# Side-chain swaps in a nanobody against archaeal ribosomal protein eL30

The target was the archaeal large ribosomal subunit protein eL30.

Target sequence: MAVDISKEIRRAVDSGKTVFGLKQSSKSVLTGSGKLLIVAGNTPAKIREKAIGEAGVSSIPVYEFNGSGLELGSVCGKPFTVSLMVVEDEGKSKVVEAVTKKAVKAK

Starting nanobody, numbered sequentially along the chain: QWQLVESGGGLVQAGGSLRLSCTASGFAVSEYDTGWYRQTAGNEREWVAFILFGGRLLYADSVKGRFTISRDNAKNTVYLQMNSLKPEDTAVYYCAAYDELEGRMSWGQGTPVTVSS

The two are predicted to dock like this:
């Protein structure tokens, strides 16, 4: 049975440590606190390219969420749009494992 | 500096209605996700309704069909029309706006709503 990455993202938010927004995500990635960068599908290109580039420099995996920032916000249980987020502690989730073990599974 | 000022709270009988207003300054409500949270004593704030910068409306399940969020961009104001109020809706209602650059919420001071049976 395939791992539901959206469900694991929510579990990471509920049980682990995540940060949102451009500044917090960049800081998390560049300081080495982040374990996974998640980028919404409609994130503006300049912002997206910068974030993915920073994750590459820090050797942090990137999951490109197959959906809008609205949908990613909803997955996280938030009423606001989430363009960028970083998982710092996956908690009880398997989100980092799911992204790194298999080809990206957008749900 | 972002500021949010709520008004319209008060005491109302169950089944009644109230309209909350939130006037923003320092940003345009049309450009940022803005909405309402509420908080009962001893509990964390919970979101109630949001209007996203693109115009999409979101409601918590507990208020769907009873509450309506709207905005007036010319007045830079967001409204929450609360109908069919229940004692469970008693809370302090906070206007909130999400600053995606900073990754944090900006909050108003809150307006108390009491729904008596």
């Amino acid at each position: 049975m395939a791992v539901d990455i959206s469900k694991e993202i929510r579990r990471a938010v509920d049980s682990g440590k995540t940060v949102f927004g451009l500044k917090q995500s960049s800081k998390s990635v560049l300081t080495g606190s982040g374990k996974l960068l998640i980028v919404a599908g409609n994130t503006p290109a300049k912002i997206r390219e910068k974030a993915i580039g920073e994750a590459g420099v820090s050797s942090i995996p990137v999951y490109e969420f197959n959906g809008s920032g609205l949908e990613l916000g909803s997955v996280c249980g938030k009423p606001f749009t989430v363009s960028l987020m970083v998982v710092e502690d996956e908690g009880k989730s398997k989100v980092v494992e799911a992204v790194t073990k298999k080809a990206v599974k957008a749900k | 500096q972002w500021q949010l000022v709520e008004s319209g709270g008060g005491l109302v009988q169950a089944g009644g209605s109230l309209r909350l207003s939130c006037t923003a300054s320092g940003f345009a409500v049309s450009e940022y996700d803005t909405g309402w949270y509420r908080q009962t004593a001893g509990n964390e704030r919970e979101w109630v309704a949001f209007i996203l910068f693109g115009g999409r409306l979101l409601y918590a399940d507990s208020v769907k069909g009873r509450f309506t969020i709207s905005r007036d961009n010319a007045k830079n104001t967001v409204y929450l029309q609360m109908n069919s109020l229940k004692p469970e809706d008693t809370a302090v209602y906070y206007c909130a706006a999400y600053d995606e650059l900073e990754g944090r919420m900006s909050w108003g001071q809150g307006t108390p709503v009491t729904v008596s049976s």

All structures and outcomes here were predicted by computation, and none was tested experimentally.

## Asp33Ala + Leu52Tyr

Should Asp33Ala + Leu52Tyr be made, the prediction ran, recognition of the target would deteriorate sharply. Asp33 in CDR1 had rested against target Phe80 and hydrogen-bonded to the backbone and side chain of target Thr81, while Leu52 in CDR2 had met target Leu70. The variant could not be placed reliably. Alanine cannot form those bonds and tyrosine may have crowded the site, so either swap could have been responsible.

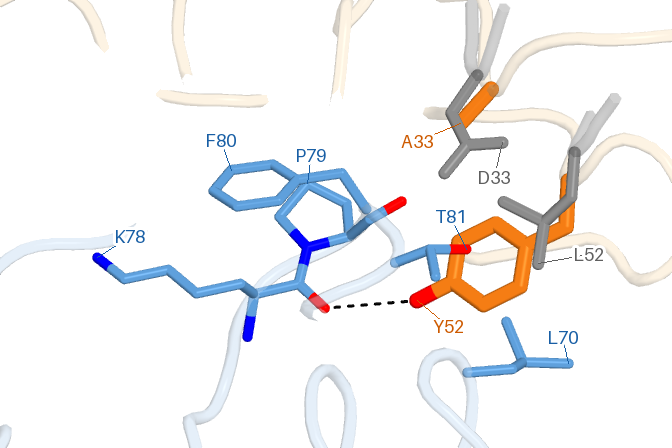
Asp33Ala + Leu52Tyr, with old side chains gray, new ones orange, and target residues including Leu70, Phe80 and Thr81 blue. Only one of the repeated predictions is pictured each time, with dashes for its possible hydrogen bonds; the text goes by what most predictions agree on, which may be fewer bonds.

## Phe53Ala

Phe53Ala was expected to improve binding greatly. The CDR2 phenylalanine had only grazed target Thr81, and alanine made no lasting contact. The ring may have been an obstacle at the interface edge, though the contacts alone did not explain the gain. This variant became the parent sequence, the base for further swaps.

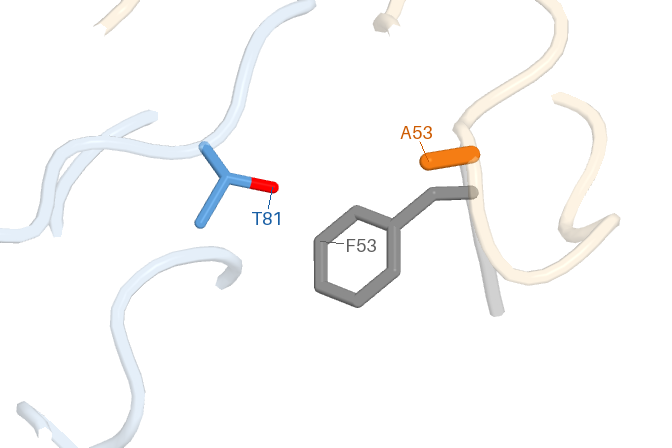
Phe53Ala beside target Thr81.

## Leu52Ala + Met105Leu

Model output for Leu52Ala + Met105Leu showed improved binding. Leu52 had skimmed target Leu70, Pro79 and Thr81, whereas alanine brushed only Leu70, and binder Leu58 moved from Pro79 to Leu70. In CDR3, Leu105 lay against target Phe80 as methionine had, perhaps suiting the ring better as a less flexible hydrophobic group. Both swaps were carried forward.

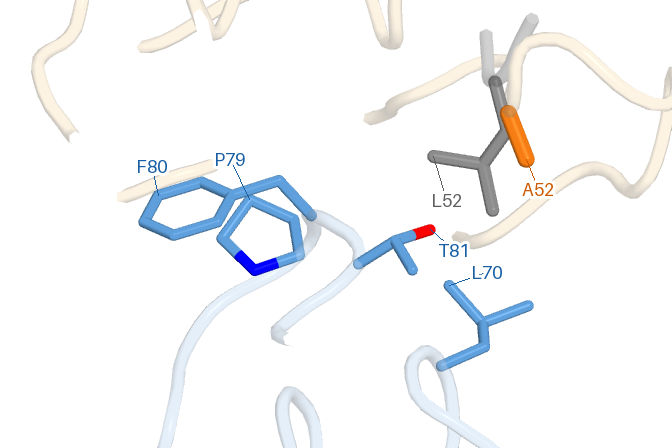
Leu52Ala near target Leu70, Pro79, Phe80 and Thr81.

## Asp33Gly

For the Asp33Gly variant, the interface was predicted to bind far worse. Glycine gave up the packing against target Phe80 and the hydrogen bonds to Thr81. Binder Tyr37 and Leu58 also left target Pro79 and Leu70, respectively, and a new contact from binder Phe50 to Phe80 did not compensate. This lone swap suggested that the aspartate anchored the target loop.

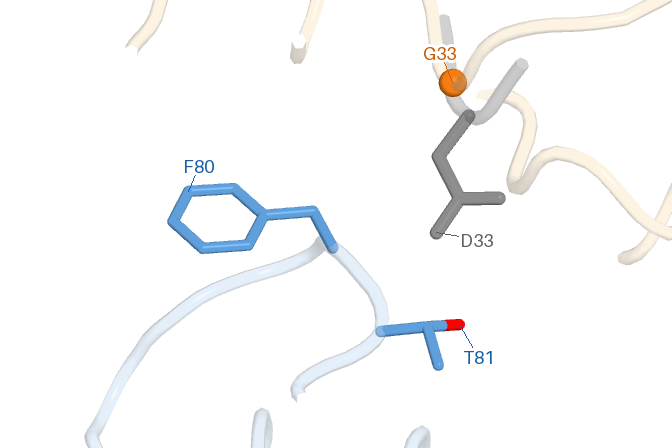
Asp33Gly beside target Phe80 and Thr81.

## Ala52Leu

When Ala52Leu was put into the binder, predicted affinity roughly held. The restored leucine added faint contacts with target Pro79, Phe80 and Thr81, and binder Leu58 switched from target Leu70 back to Pro79. This implied that Met105Leu had supplied the earlier gain. The parent sequence kept Ala52.

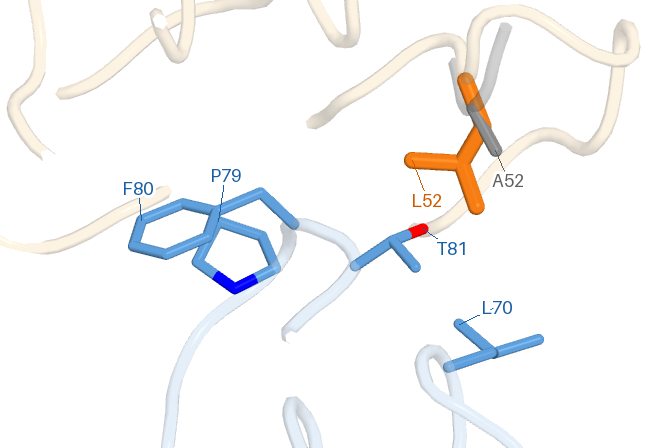
Ala52Leu near target Leu70, Pro79, Phe80 and Thr81.

## Arg104Pro

Were Arg104Pro made, modelled recognition would deteriorate severely. Arg104 in CDR3 had made only glancing contact with target Gln24, yet the variant had no dependable binding position. Proline restricts the backbone and removes an amide hydrogen, so it may have distorted the loop.

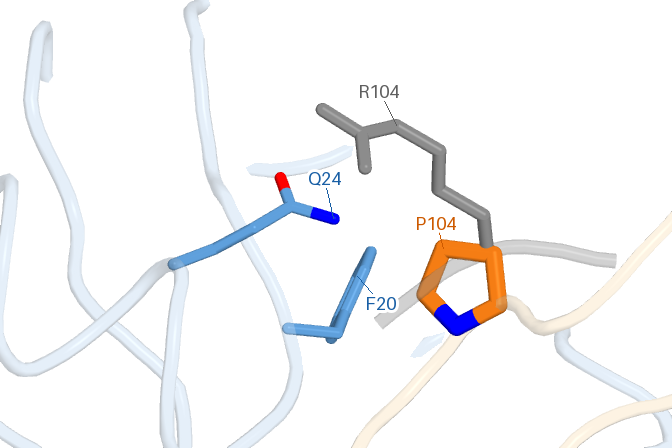
Arg104Pro near target Phe20 and Gln24.

## Leu101Asp + Gly103Thr

Leu101Asp + Gly103Thr was expected to weaken binding greatly. In CDR3, Leu101 had held target Leu22 and Lys23 through packing and backbone hydrogen bonds, but aspartate scarcely reached them. Gly103 had bonded through its backbone to target Gln24. Threonine instead bonded to the target backbone at Phe20, Lys23 and Gln24, and pressed against Gly21 and Gln24. The binder shifted, separating its Tyr37 from target Pro79 and breaking its Glu102 bond to Gln24, so the new contacts apparently came at the expense of overall fit.

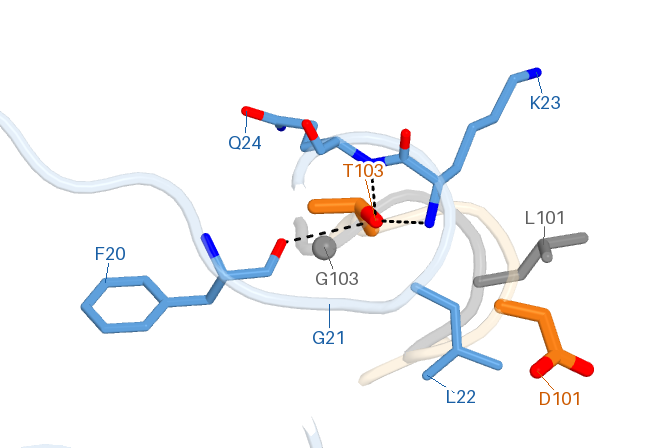
Leu101Asp + Gly103Thr along target Phe20 to Gln24.

## Ala28Leu + Tyr32His + Arg56Ile

For Ala28Leu + Tyr32His + Arg56Ile, the model indicated improved binding. CDR1 positions 28 and 32 had no persistent target contact before or after. In CDR2, Ile56 lay against target Leu70 as arginine had. A nonpolar side chain plausibly suited that leucine better, but no swap was tested alone. All three entered the parent sequence.

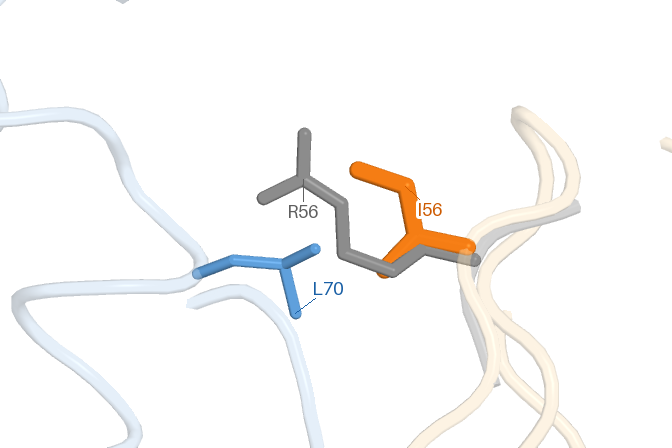
Arg56Ile beside target Leu70.

## Asp33Gln + Glu102Gln

For the Asp33Gln + Glu102Gln variant, the modelled interface bound far worse. Gln33 preserved the contact with target Phe80 and the bonds to Thr81. Gln102 kept its backbone bond to target Gln24 but lost the salt bridge to Lys23, while binder Glu100 lost its bond to the backbone of target Ser83. Either missing charge, or the extra length at position 33, could have mattered.

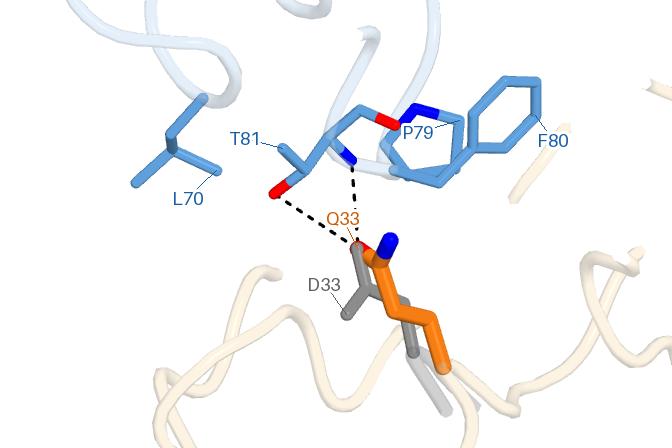
Asp33Gln near target Leu70, Pro79, Phe80 and Thr81.

## Leu101Asp

When Leu101Asp went in alone, computed affinity stayed about level, and the parent sequence was retained. Aspartate lost the packing against target Leu22 and Lys23 but kept the backbone bonds, which seemed to matter more. This pointed to Gly103Thr, alone or in combination, as the source of the earlier loss.

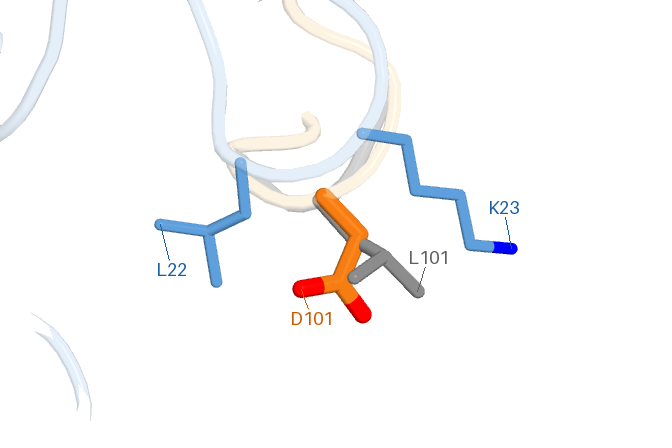
Leu101Asp beside target Leu22 and Lys23.

## Asp33Phe + Phe50Ile + Tyr98Phe

Should Asp33Phe + Phe50Ile + Tyr98Phe be introduced, predicted recognition would decline steeply. Binder Phe50 had met target Pro79, and both Asp33 and Tyr98 of CDR3 had met target Phe80. No trustworthy complex emerged. Phenylalanine could not replace the aspartate's bonds to target Thr81, although the other swaps may also have contributed.

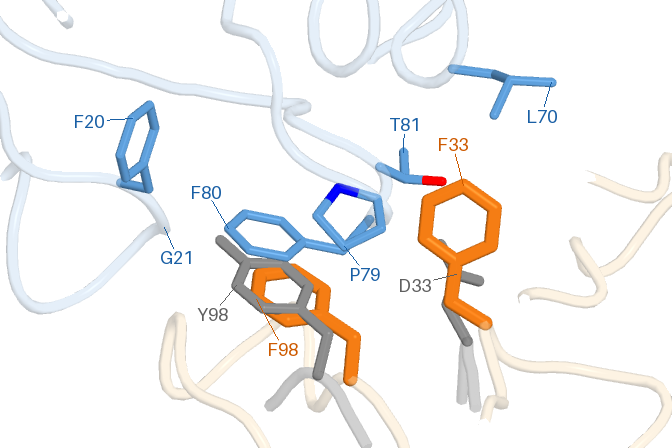
Asp33Phe + Tyr98Phe near target Phe20, Pro79, Phe80 and Thr81.

## Asp33Trp + Leu105Trp

Asp33Trp + Leu105Trp was expected to weaken binding drastically. Both original side chains had rested on target Phe80, and the variant's placement was uncertain. There may have been too little room around that ring for the bulky indoles, and the anchoring carboxylate was gone as well.

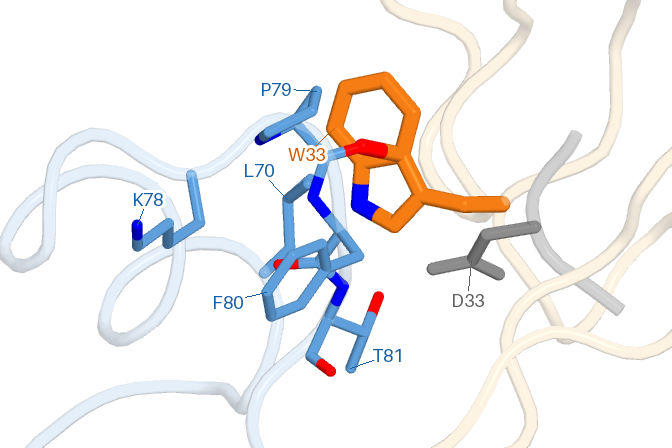
Asp33Trp near target Leu70 and Lys78 to Thr81.

## Leu58Ile + Leu101Asp

Model output for Leu58Ile + Leu101Asp showed essentially unaltered binding. In CDR2, Ile58 traded packing against target Leu70 for light contact with Leu70 and Pro79. Asp101 again kept only the backbone bonds to target Leu22 and Lys23. Both positions appeared to tolerate looser packing, and the parent sequence stayed as it was.

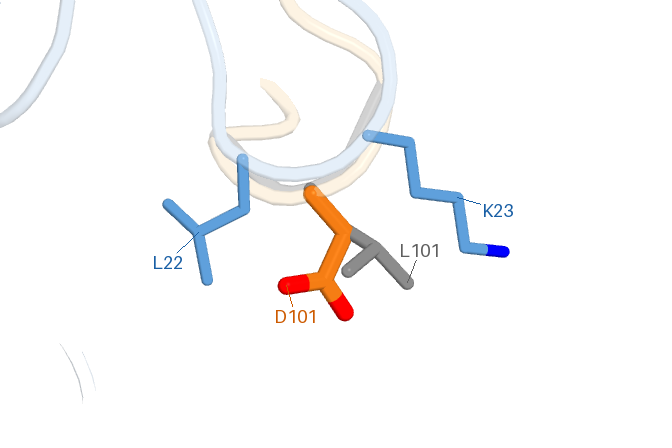
Leu101Asp with target Leu22 and Lys23.

## Tyr98Arg + Glu100Arg + Arg104Tyr

For the Tyr98Arg + Glu100Arg + Arg104Tyr variant, the interface was computed to bind far worse. Tyr98 had met target Phe80, Glu100 had hydrogen-bonded to target Leu22 and Ser83, and Arg104 had grazed target Gln24. Without a reliable structure the cause remained open, though losing the ring at 98 and reversing the charge at 100 were plausible costs.

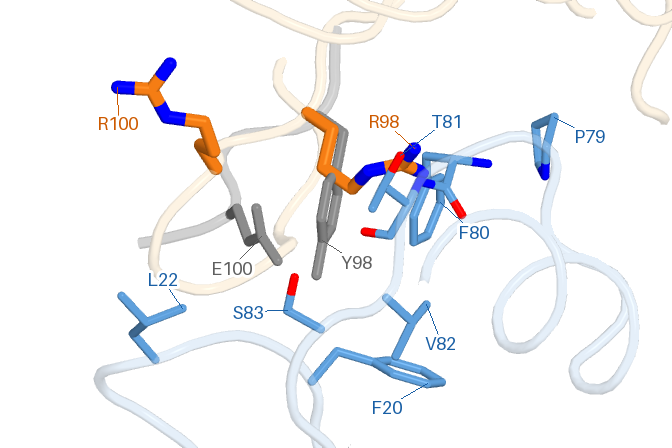
Tyr98Arg + Glu100Arg overlaid on the parent's pose, near target Leu22, Phe80 and Ser83.

## Leu101Ile + Gly103Gln

When Leu101Ile + Gly103Gln was put into the binder, predicted affinity fell sharply. The original residues had formed backbone bonds along target Leu22 to Gln24, whereas the variant found no convincing fit. Since position 101 had tolerated aspartate, added bulk at 103 was the likelier cause, though isoleucine's branching near the backbone could not be excluded.

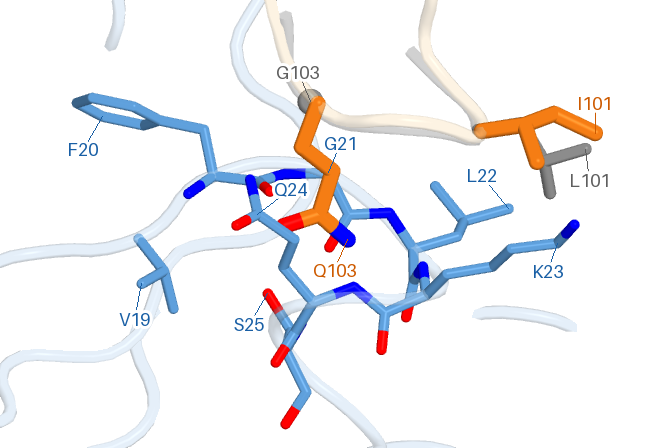
Leu101Ile + Gly103Gln overlaid on the parent's pose, along target Val19 to Ser25.

## Asp33Gly + Leu101Phe + Gly103Lys

Were Asp33Gly + Leu101Phe + Gly103Lys made, modelled recognition would deteriorate greatly. Position 33 let go of target Phe80 and Thr81, and position 101 of target Leu22 and Lys23. The binder sat differently, with Lys103 forming a salt bridge to target Asp4 in place of the bond to Gln24. Asp33Gly had been very costly alone and could have sufficed here.

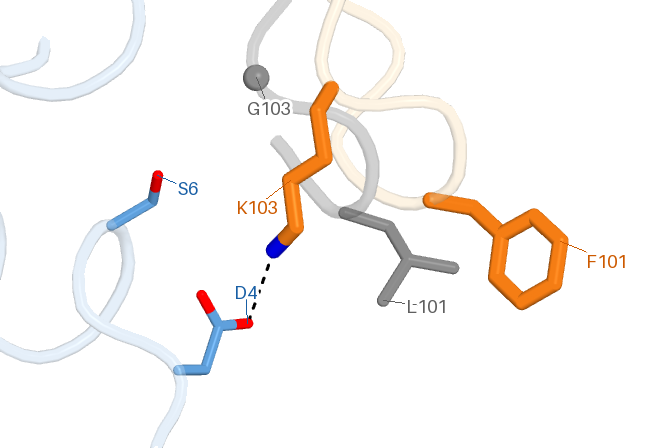
Leu101Phe + Gly103Lys near target Asp4 and Ser6, with the parent overlaid on the variant's pose.

## Asp33Asn + Leu105Ser

Asp33Asn + Leu105Ser was expected to weaken binding severely, and no dependable complex was obtained. Asparagine kept the shape but not the charge of the group that had bonded to target Thr81, while serine removed hydrophobic surface that had met target Phe80. Their effects could not be separated.

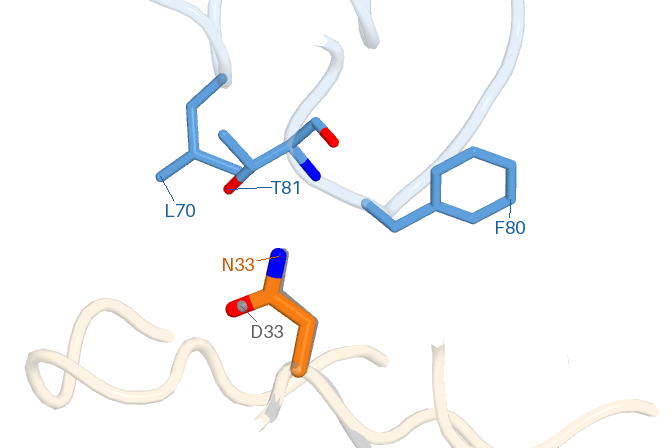
Asp33Asn overlaid on the parent's pose, near target Leu70, Phe80 and Thr81.

## Ala28Leu + Tyr32His + Leu52Ala + Phe53Ala + Arg56Ile + Met105Leu

The best design combined these six swaps. It was predicted to bind far better than the start, with a confidently modelled interface.

Final sequence: QWQLVESGGGLVQAGGSLRLSCTASGFLVSEHDTGWYRQTAGNEREWVAFIAAGGILLYADSVKGRFTISRDNAKNTVYLQMNSLKPEDTAVYYCAAYDELEGRLSWGQGTPVTVSS

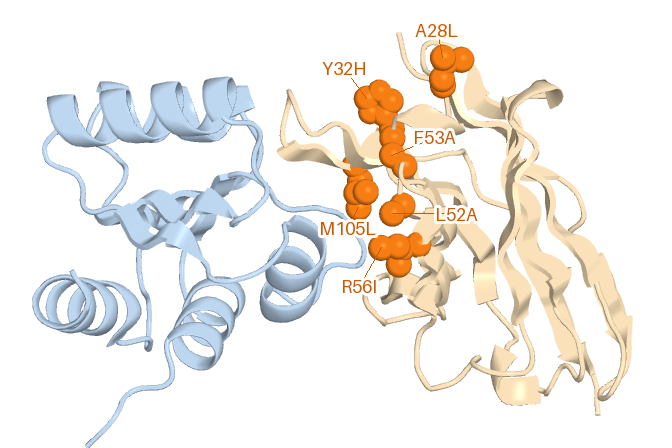
The final complex, with the target pale blue, the binder pale orange and side chains that differ from the start as orange spheres.

## What eL30 wanted from a binder

The predictions favored a short, acidic aspartate at binder position 33, bonded to target Thr81, amid aromatic and hydrophobic packing. Binder Tyr37, Trp47 and Phe50 met target Pro79, while Tyr98 and Leu105 met target Phe80. Nonpolar Ala52, Ile56 and Leu58 covered target Leu70, with some latitude at 52 and 58, and alanine was strongly preferred to phenylalanine at 53.

Along target Leu22 to Gln24, they favored an undisturbed CDR3 backbone, with Glu100 also reaching target Ser83, Glu102 pairing with target Lys23, and glycine at 103. The side chain at 101 could be leucine or aspartate. The clearest things to avoid were glycine at 33 and proline at 104. Other replacements of Asp33, larger residues at 103, loss of either glutamate, and very bulky or polar partners for target Phe80 also fared badly, but were seen only in combinations.